Scientist: The target is a macroglobulin domain-containing protein from a Thermoplasmata archaeon, possibly just one domain of it: MSEEKQVWHKGETYGRRITIEDDSENKVDPASLTITIKKPNGETETTLSLSDLEKEETGVYKMKWKIPEDAASGLWTFTVKATLNTGEIGIEEFYLTL

The starting antibody Fv, numbered sequentially along each chain, is: VH: QVQLQQSGPEDVKPGASVKISCKASGYDFDDYAYLINWVKQSPGKGLEWLAHIQVDGYALYNPSLKSRATLTVDKSSSTVYLELRSLTSEDSSVYYCARMYVYGDDKRLDYWGQGTTVTVSS VL: DIVMTQTPSSLPVSLGDQASISCRSSQSLRRLFKKNKLEWYLQKPGQSPKLLIYKASNRFSGVPDRFSGSGSGTDFTLKISRVEAEDLGIYYCFQDYVTPYTFGAGTKLELK

This is the structural model for those sequences.
């Protein structure tokens, strides 16, 4: 339900599971997926693609991102964009504080 | 106890500016997971989200403000300010500050100030 | 902008009644993911709004379990199983999926 705030340190590998579902709540593999990682000031740090994720099962992927040793302190924003074969697009954001 | 204490009522003329304060207490104001938001409540028109600001000063505004608003943060006093410029009678409203918790996939306006009434009269 | 449509605008009740308030968004608030970005707030007379429900169905700390939220995508419902006098006021739904974030017009819960 609610996500507990965890303490993460610069240099650690941050992990997060991402689940994609169609309108019928069936897990589906997207045709494409990106994760844009933004610094506290809004500038893009990096963008991950579907090939950078570990597939666990249909529609379920694990993101792993090594937090840079020199990462700025503040609110980091992860924007996931998934596109289905149908052309349907979904966007979700999640946040990490450093 | 989390508390957001707002400045008192403002009575101003059209074309003037107003600056409303929101002083936070009862939590770590420097915690990056908490943003201060501003919400307008017009008589008979309900609630409108105006803007939010990160503790480091990065702000996002509703386009409806037409660049007439500026949010600022004073970390030393744990206070956020909303400045509204070029006021008209349509700006006469109650203005709330509210704390947004943002972490993981969670967002919510969990604690609200008492409101500041702004009256713009000719 | 996402338009949030609440029904009814006014809901007269007797104490002890079950109450149900509807909120419909002009766009899906979950879009290929499980997290519906919808909150419910109660504004009691003379008070500022207070958070009841976040992510469509999660009760905020201290909110009685007679309040429950349900729904997904575009259609959401807030239910009060047994209305108490302290529950009277105006209920607002709120989406924080895309900016500008938007509120519904409100539903006034009032005594018959």
């Amino acid at each position: 339900m609610s996500e507990e705030k965890q303490v993460w340190h610069k240099g650690e590998t941050y992990g997060r599971r991402i689940t994609i579902e169609d309108d019928s709540e069936n897990k589906v593999d997207p045709a494409s997926l990106t994760i844009t990682i933004k610094k506290p000031n809004g500038e893009t740090e990096t963008t991950l693609s579907l090939s950078d994720l570990e597939k666990e099962e249909t529609g379920v992927y694990k993101m792993k991102w090594k937090i840079p040793e020199d990462a700025a302190s503040g609110l980091w924003t992860f924007t996931v964009k998934a596109t289905l074969n149908t052309g349907e697009i979904g966007i979700e954001e999640f946040y990490l504080t450093l | 106890q989390v508390q957001l204490q707002q400045s008192g009522p403002e009575d101003v003329k059209p074309g003037a500016s107003v600056k409303i304060s929101c002083k936070a207490s009862g939590y770590d104001f420097d915690d990056y997971a908490y943003l201060i938001n501003w919400v307008k409540q017009s008589p008979g028109k309900g609630l409108e989200w105006l803007a939010h600001i990160q503790v480091d000063g990065y702000a996002l505004y509703n386009p409806s403000l037409k660049s007439r608003a500026t949010l600022t943060v004073d970390k030393s006093s744990s206070t956020v300010y909303l400045e509204l410029r070029s006021l008209t009678s349509e700006d006469s409203s109650v203005y709330y500050c509210a704390r947004m918790y943002v972490y993981g996939d969670d967002k919510r306006l969990d604690y609200w100030g008492q409101g500041t009434t702004v009256t713009v009269s000719s | 902008d996402i338009v949030m449509t609440q029904t009814p605008s006014s809901l007269p009740v007797s104490l002890g009644d079950q109450a149900s308030i509807s909120c419909r968004s002009s766009q899906s608030l979950r879009r290929l993911f499980k997290k519906n970005k919808l909150e419910w707030y109660l504004q009691k007379p003379g008070q500022s709004p207070k958070l009841l429900i976040y992510k469509a169905s999660n009760r905020f700390s201290g909110v009685p379990d007679r309040f429950s939220g349900s729904g997904s995508g575009t259609d959401f419902t807030l239910k009060i199983s047994r209305v108490e006098a302290e529950d009277l006021g105006i209920y607002y739904c709120f989406q924080d999926y895309v900016t500008p974030y938007t509120f519904g017009a409100g539903t006034k819960l009032e005594l018959k």

Where does it sit?

Colleague: VH covers the target's N-terminal stretch around K5 and the strands carrying L75, Y95 and T97. VL reaches M1 and S2, and lays its CDR-L1 loop across target V80, G90 and E92, beside the loop containing E21. All structures and binding effects here are computed, not measured, and may be mistaken.

Scientist: VH Y58 rests on target P40 and N41, while VH Y101 grazes E3 and K5. What's the predicted binding outcome of Y58W with Y101W?

Colleague: A reduction. W58 keeps the same partners, but VH D106 loses its hydrogen bonds to target S2 and E3. The extra bulk may disturb CDR-H3.

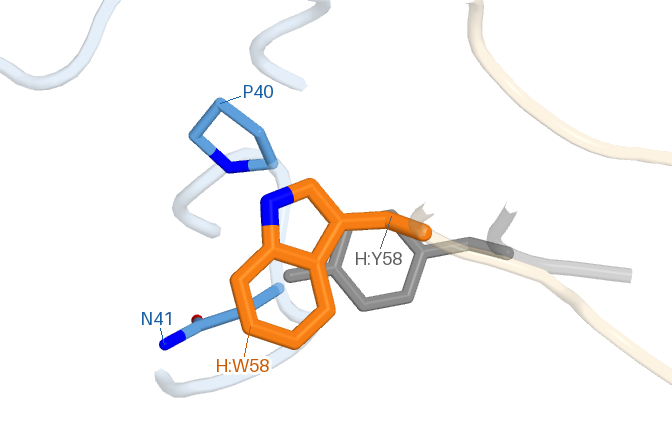
VH Y58W beside target P40 and N41, with the old side chain gray, the new one orange and target residues blue. Each close-up shows one of several predicted models, with close polar atoms joined by dashes; the discussion ignores those that don't recur across predictions.

Scientist: VH Y32 lies against target S73, G74 and T97, and VL R30 forms a salt bridge with E21. If the baseline acquires VH Y32W and VL R30I, which way would predicted binding move?

Colleague: Sharply downward, with no reliable pose to inspect. Tryptophan may crowd its site, and isoleucine cannot pair with a charge, but the effects can't be separated.

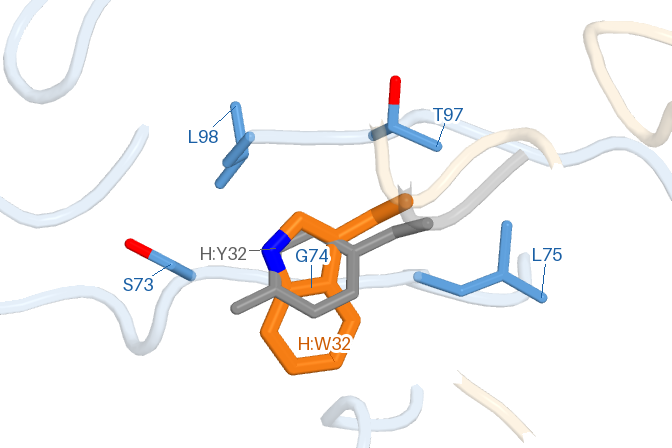
VH Y32W with target S73, G74, L75, T97 and L98.

Scientist: VH A33 touches target K5, and VL R31 skims I89, G90 and I91. Is predicted binding preserved, improved or reduced following VH A33S and VL R31K?

Colleague: Improved, so both mutations enter the baseline. S33 hydrogen-bonds to target K5 and T97, K31 stays peripheral, and VL F33 gains contact with I18. A small hydroxyl between two polar partners is a plausible reason, though it isn't tested alone.

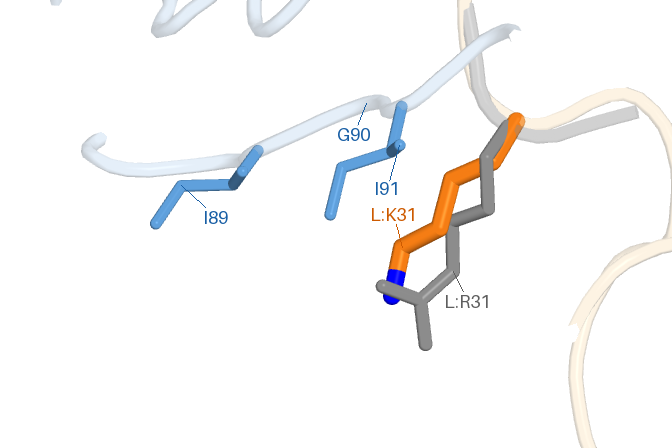
VL R31K near target I89, G90 and I91.

Scientist: VL L32 packs against target A82, L84 and E88 through G90, with a backbone hydrogen bond to E21. VL F33 covers I18, I20, V80 and G90 through E92. Is L32T with F33L a predicted improvement or regression?

Colleague: A large regression. T32 shifts to target V80 and E92, losing the backbone bond, and L33 retains only E92. The smaller pair apparently cannot fill this largely hydrophobic patch.

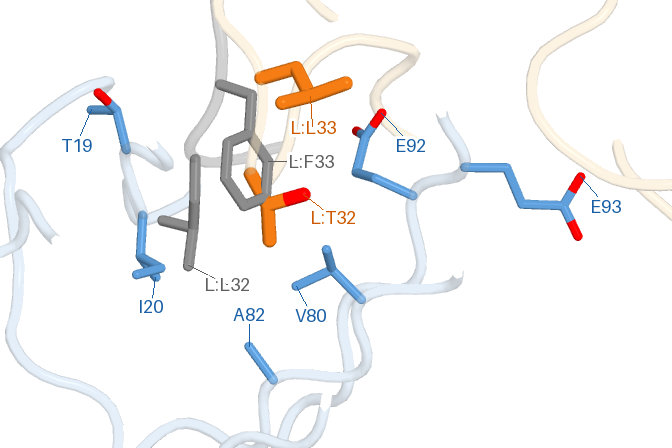
VL L32T and F33L near target I20, V80, A82 and E92, with the old binder laid onto the new pose.

Scientist: VH G104 makes a backbone hydrogen bond with target Y95, and VL Y101 has no lasting contact. Where does the variant with VH G104K and VL Y101F stand in predicted binding?

Colleague: Far behind the baseline. K104 keeps that bond and adds a salt bridge to target E4, but VH D106 and VL Y54 lose hydrogen bonds to E3 and S2. A side chain here may displace the target's N-terminus.

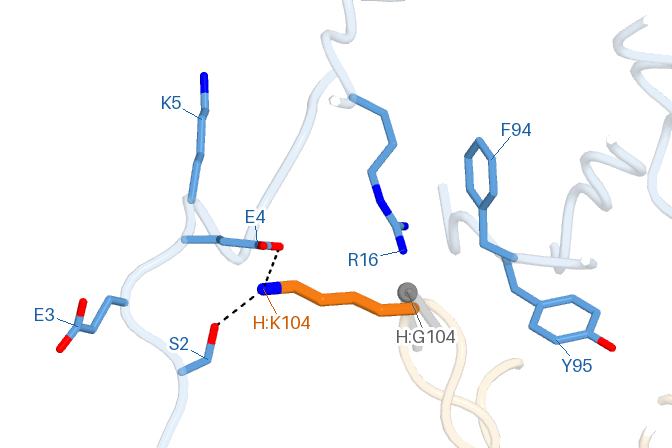
VH G104K with target E3, E4, K5 and Y95.

Scientist: VH Y32 still lies on target S73, G74 and T97, and VL L32 in its patch by A82 and L84. Are VH Y32T and VL L32R together expected to enhance or reduce affinity?

Colleague: They are expected to reduce it. T32 hydrogen-bonds to the target's L98 backbone, while R32 forms salt bridges with D23 and E88 but leaves A82 and I89. Exposed charge pairs may be poor compensation for leucine's fit.

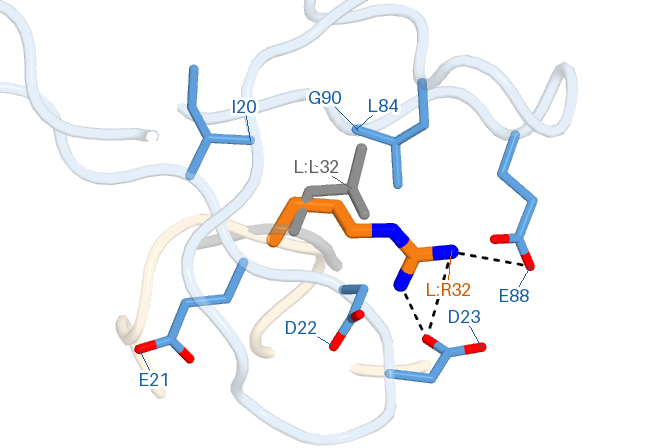
VL L32R among target E21, D23, L84, E88 and G90.

Scientist: VH D31 has a salt bridge to target K5, and VH Q54 brushes P40 and L75. What do the predictions give for D31Y with Q54I?

Colleague: A large reduction. I54 settles against L75, but the salt bridge goes, as do the VH S33 hydrogen bond and VH Y103 packing with K5. That suggests the residues around this lysine support one another.

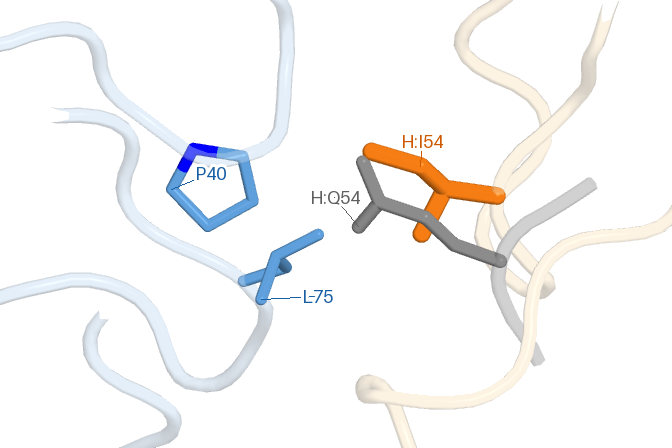
VH Q54I beside target P40 and L75.

Scientist: VH Y101 only grazes target K5, and VH G104 bonds to the Y95 backbone. Suppose the baseline takes Y101D and G104M. Where would predicted binding go?

Colleague: Steeply down, and no dependable pose emerges. Like the lysine result, this fits a need for glycine at 104, although D101 could also unsettle the loop.

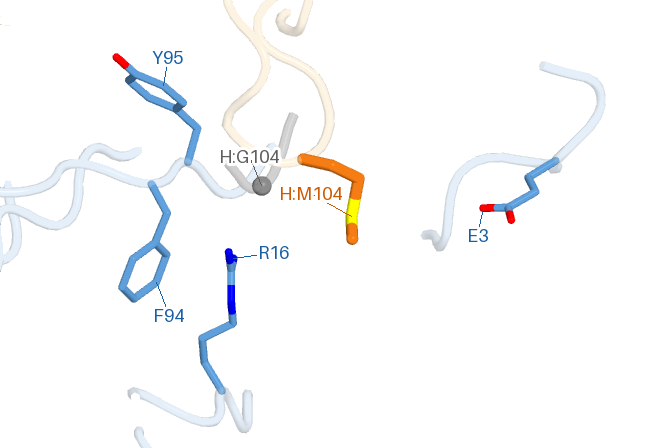
VH G104M with target E3, R16, F94 and Y95.

Scientist: VH Y32 contacts target S73, G74 and T97, whereas VL P100 has no steady partner. Do VH Y32N and VL P100S preserve, improve or reduce predicted binding?

Colleague: They improve it, and both are carried forward. N32 keeps G74 and T97 and hydrogen-bonds to the L98 backbone, while VH Q54 gains a bond to the L75 backbone. A compact polar residue may suit this edge. Threonine made those bonds too in a losing pair, however, and S100 could act indirectly despite staying clear of the target.

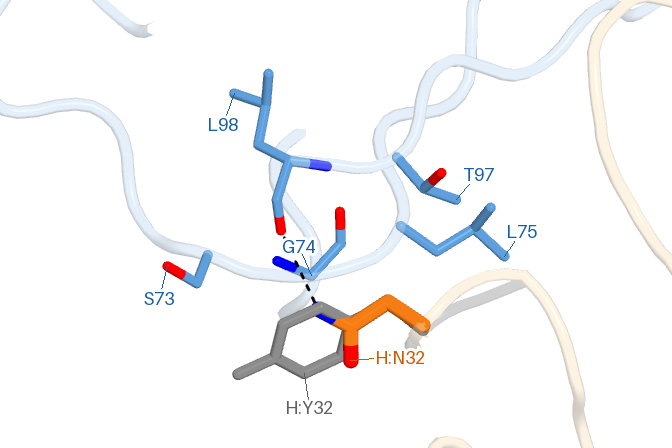
VH Y32N with target S73, G74, T97 and L98.

Scientist: VH S33 hydrogen-bonds to target K5 and T97, and VH Y101 lightly touches E3 and K5. Is S33N with Y101M modelled as an improvement or a regression?

Colleague: A regression. N33 keeps T97 but loses K5, M101 makes no stable contact, and VH Y103 loses target Q6 packing and its bond to W8. Serine's size may be better for bridging both partners.

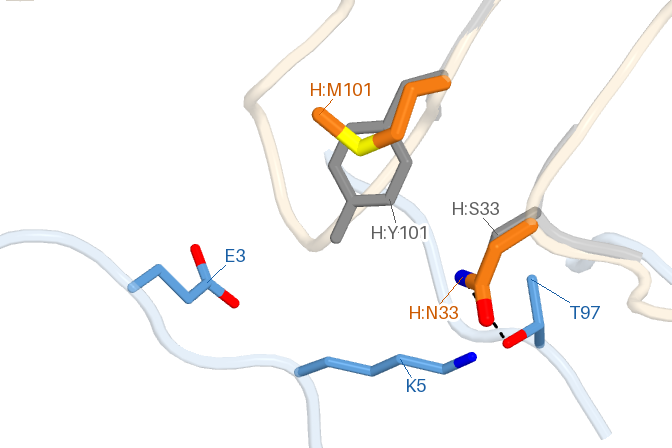
VH S33N and Y101M near target E3, K5 and T97.

Scientist: VH D106 touches target S2 and hydrogen-bonds to the E3 backbone. VL K37 just reaches E93. How does the variant with VH D106R and VL K37L compare in predicted binding?

Colleague: It falls far behind. R106 lies against E3 without the hydrogen bond, and L37 is out of contact. Despite the acidic neighborhood, position 106 may need to accept a backbone hydrogen bond, which arginine's side chain cannot do.

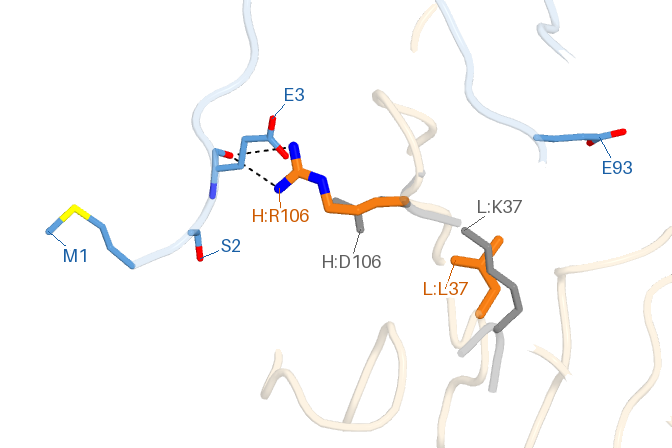
VH D106R and VL K37L with target M1, S2, E3 and E93.

Scientist: VL F33 spans target I18, V80 and G90 through E92, and VL Y97 hydrogen-bonds to the I91 backbone. Should we expect F33R with Y97H to raise or lower affinity?

Colleague: Neither is expected, and the baseline stays. H97 touches I91 without the bond. R33 gives up hydrophobic packing and approaches the like-charged target R16, but forms a salt bridge with E92, while VL K34 switches from E21 to E25. The new pairings may offset the losses.

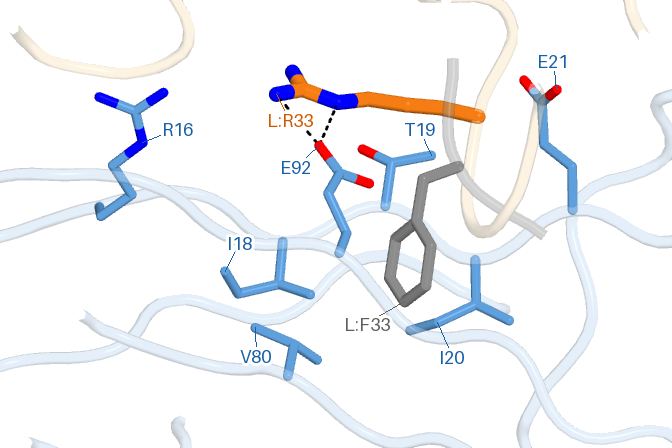
VL F33R near target R16, I18, V80 and E92.

Scientist: VH S33 bridges target K5 and T97, and VL F33 still covers I18 and V80. What's the computed outcome of VH S33A with VL F33I?

Colleague: A reduction. A33 touches both partners without hydrogen bonds, I33 keeps only E92, and VL L32 loses its backbone bond to E21. Either mutation could be responsible.

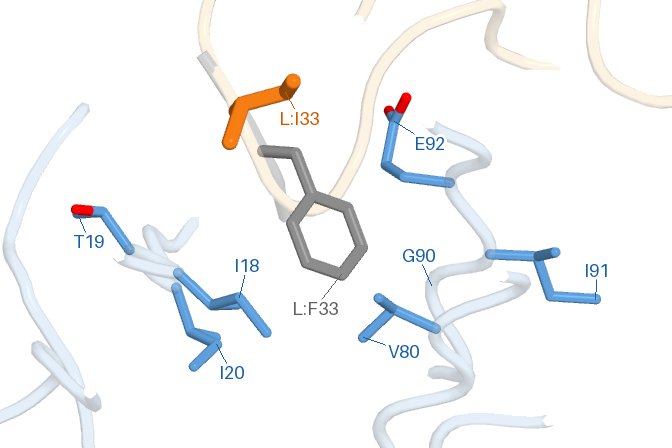
VL F33I with target I18, V80, G90 and E92.

Scientist: VH D105 pairs with target R16 but sits near the like-charged E3, and VL F33 occupies the same patch. With VH D105N and VL F33G, which way would predicted binding move?

Colleague: Downward. N105 hydrogen-bonds to target R16, E92 and the E93 backbone, but G33 barely reaches T19. Losing the ring with nothing in its place probably outweighs the new bonds.

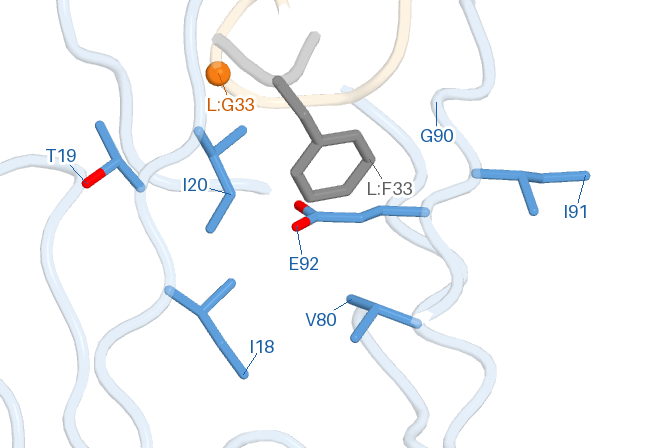
VL F33G with target I18, T19, V80 and E92.

Scientist: VH D105 again sits between target R16 and E3, and VH D106 touches S2 and bonds to the E3 backbone. Is modelled binding preserved, improved or reduced after D105S and D106E?

Colleague: Improved, and both join the baseline. S105 gives up the salt bridge but hydrogen-bonds to E3. E106 keeps the backbone bond and packs against both S2 and E3, although its own charge is now near E3. A better fit along the N-terminus may explain the pair's gain.

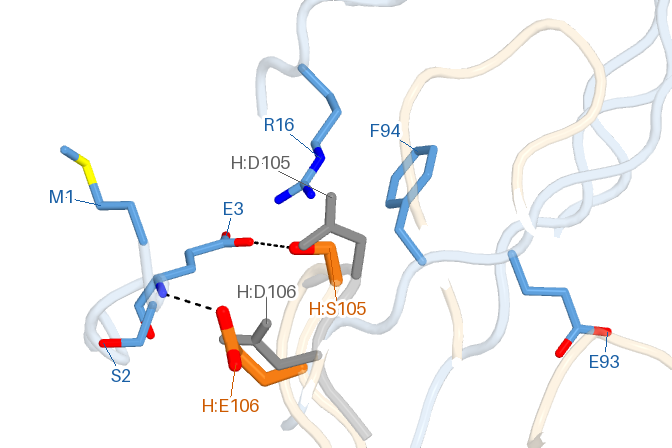
VH D105S and D106E with target S2, E3 and R16.

Scientist: VH L60 has no persistent contact, and VH Y101 skims target K5. Are L60K and Y101F a predicted step forward or back?

Colleague: Neither. They perform on par, so the baseline is retained. K60 stays away from the target and F101 still skims K5, suggesting that the tyrosine hydroxyl matters little.

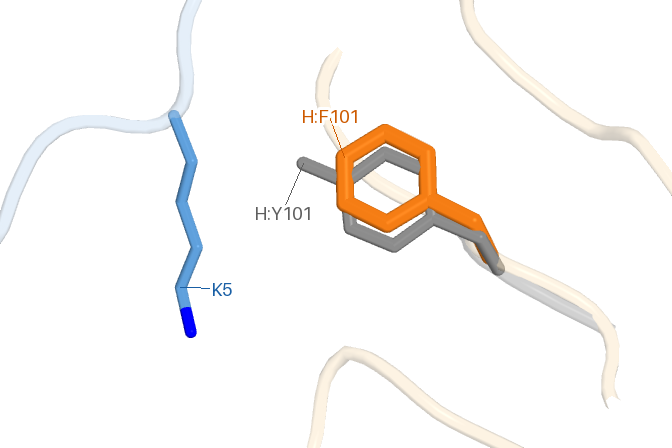
VH Y101F near target K5.

Scientist: VH Y103 lies along target E4, K5 and Q6, hydrogen-bonding to the Q6 backbone and W8. VL F33 fills the patch by I18, I20 and V80. Where do predictions place VH Y103W with VL F33Y?

Colleague: Far behind the baseline. W103 trades both bonds for one to the E4 backbone, and VH S33 loses its bond to K5. Y33 shifts from I20 and V80 toward F94. The larger side chains may fit both sites poorly.

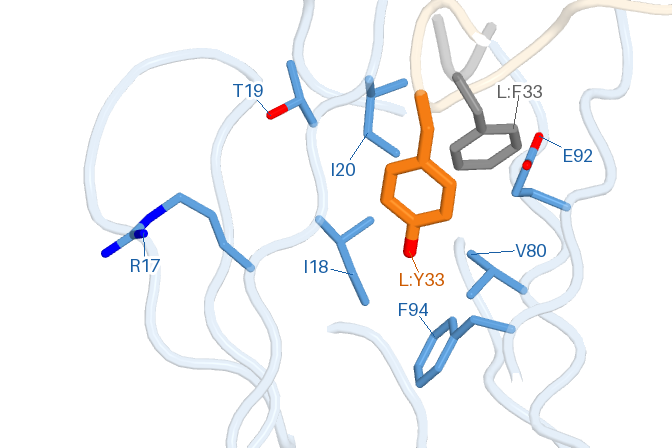
VL F33Y with target I18, I20, V80, E92 and F94.

Scientist: VH D31 pairs with target K5, and VL N58 rests on M1. Is VH D31T with VL N58L expected to strengthen or weaken affinity?

Colleague: It is expected to weaken it greatly. Neither new residue holds a contact, and VH S33 again loses its bond to K5. As with D31Y, removing the charge may loosen the whole cluster.

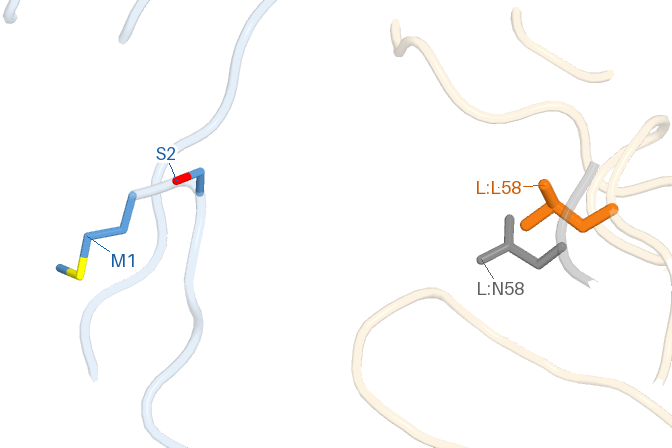
VL N58L beside target M1 and S2.

Scientist: Which design is best overall?

Colleague: The one carrying VH Y32N, A33S, D105S and D106E with VL R31K and P100S. It has a confidently modelled interface and is predicted to bind far better than the start: VH: QVQLQQSGPEDVKPGASVKISCKASGYDFDDNSYLINWVKQSPGKGLEWLAHIQVDGYALYNPSLKSRATLTVDKSSSTVYLELRSLTSEDSSVYYCARMYVYGSEKRLDYWGQGTTVTVSS VL: DIVMTQTPSSLPVSLGDQASISCRSSQSLRKLFKKNKLEWYLQKPGQSPKLLIYKASNRFSGVPDRFSGSGSGTDFTLKISRVEAEDLGIYYCFQDYVTSYTFGAGTKLELK

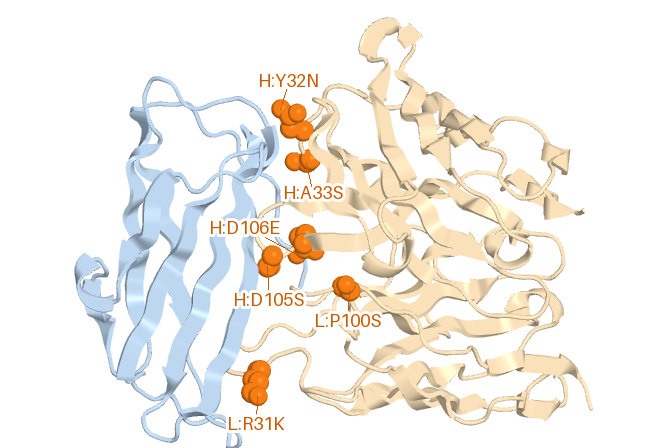
The final complex, with the target pale blue, the binder pale orange and side chains that differ from the start as orange spheres.

Scientist: What does this target want from a binder?

Colleague: The predictions favor surrounding target K5 with an acid at VH 31, a small hydroxyl at VH 33 and tyrosine at VH 103. They also favor asparagine at VH 32 near the target's C-terminus, glycine at VH 104 against Y95, and serine followed by glutamate at VH 105 and 106 along S2 and E3. In VL, leucine 32 and phenylalanine 33 cover the patch around target V80, A82 and G90, although a variant with arginine at 33 holds level.

They disfavor enlarging VH 103 or 104, removing the acid at VH 31, shrinking the VL pair, and chasing salt bridges at the expense of existing packing or backbone bonds. Since every trial pairs two mutations, each single-position preference remains an inference.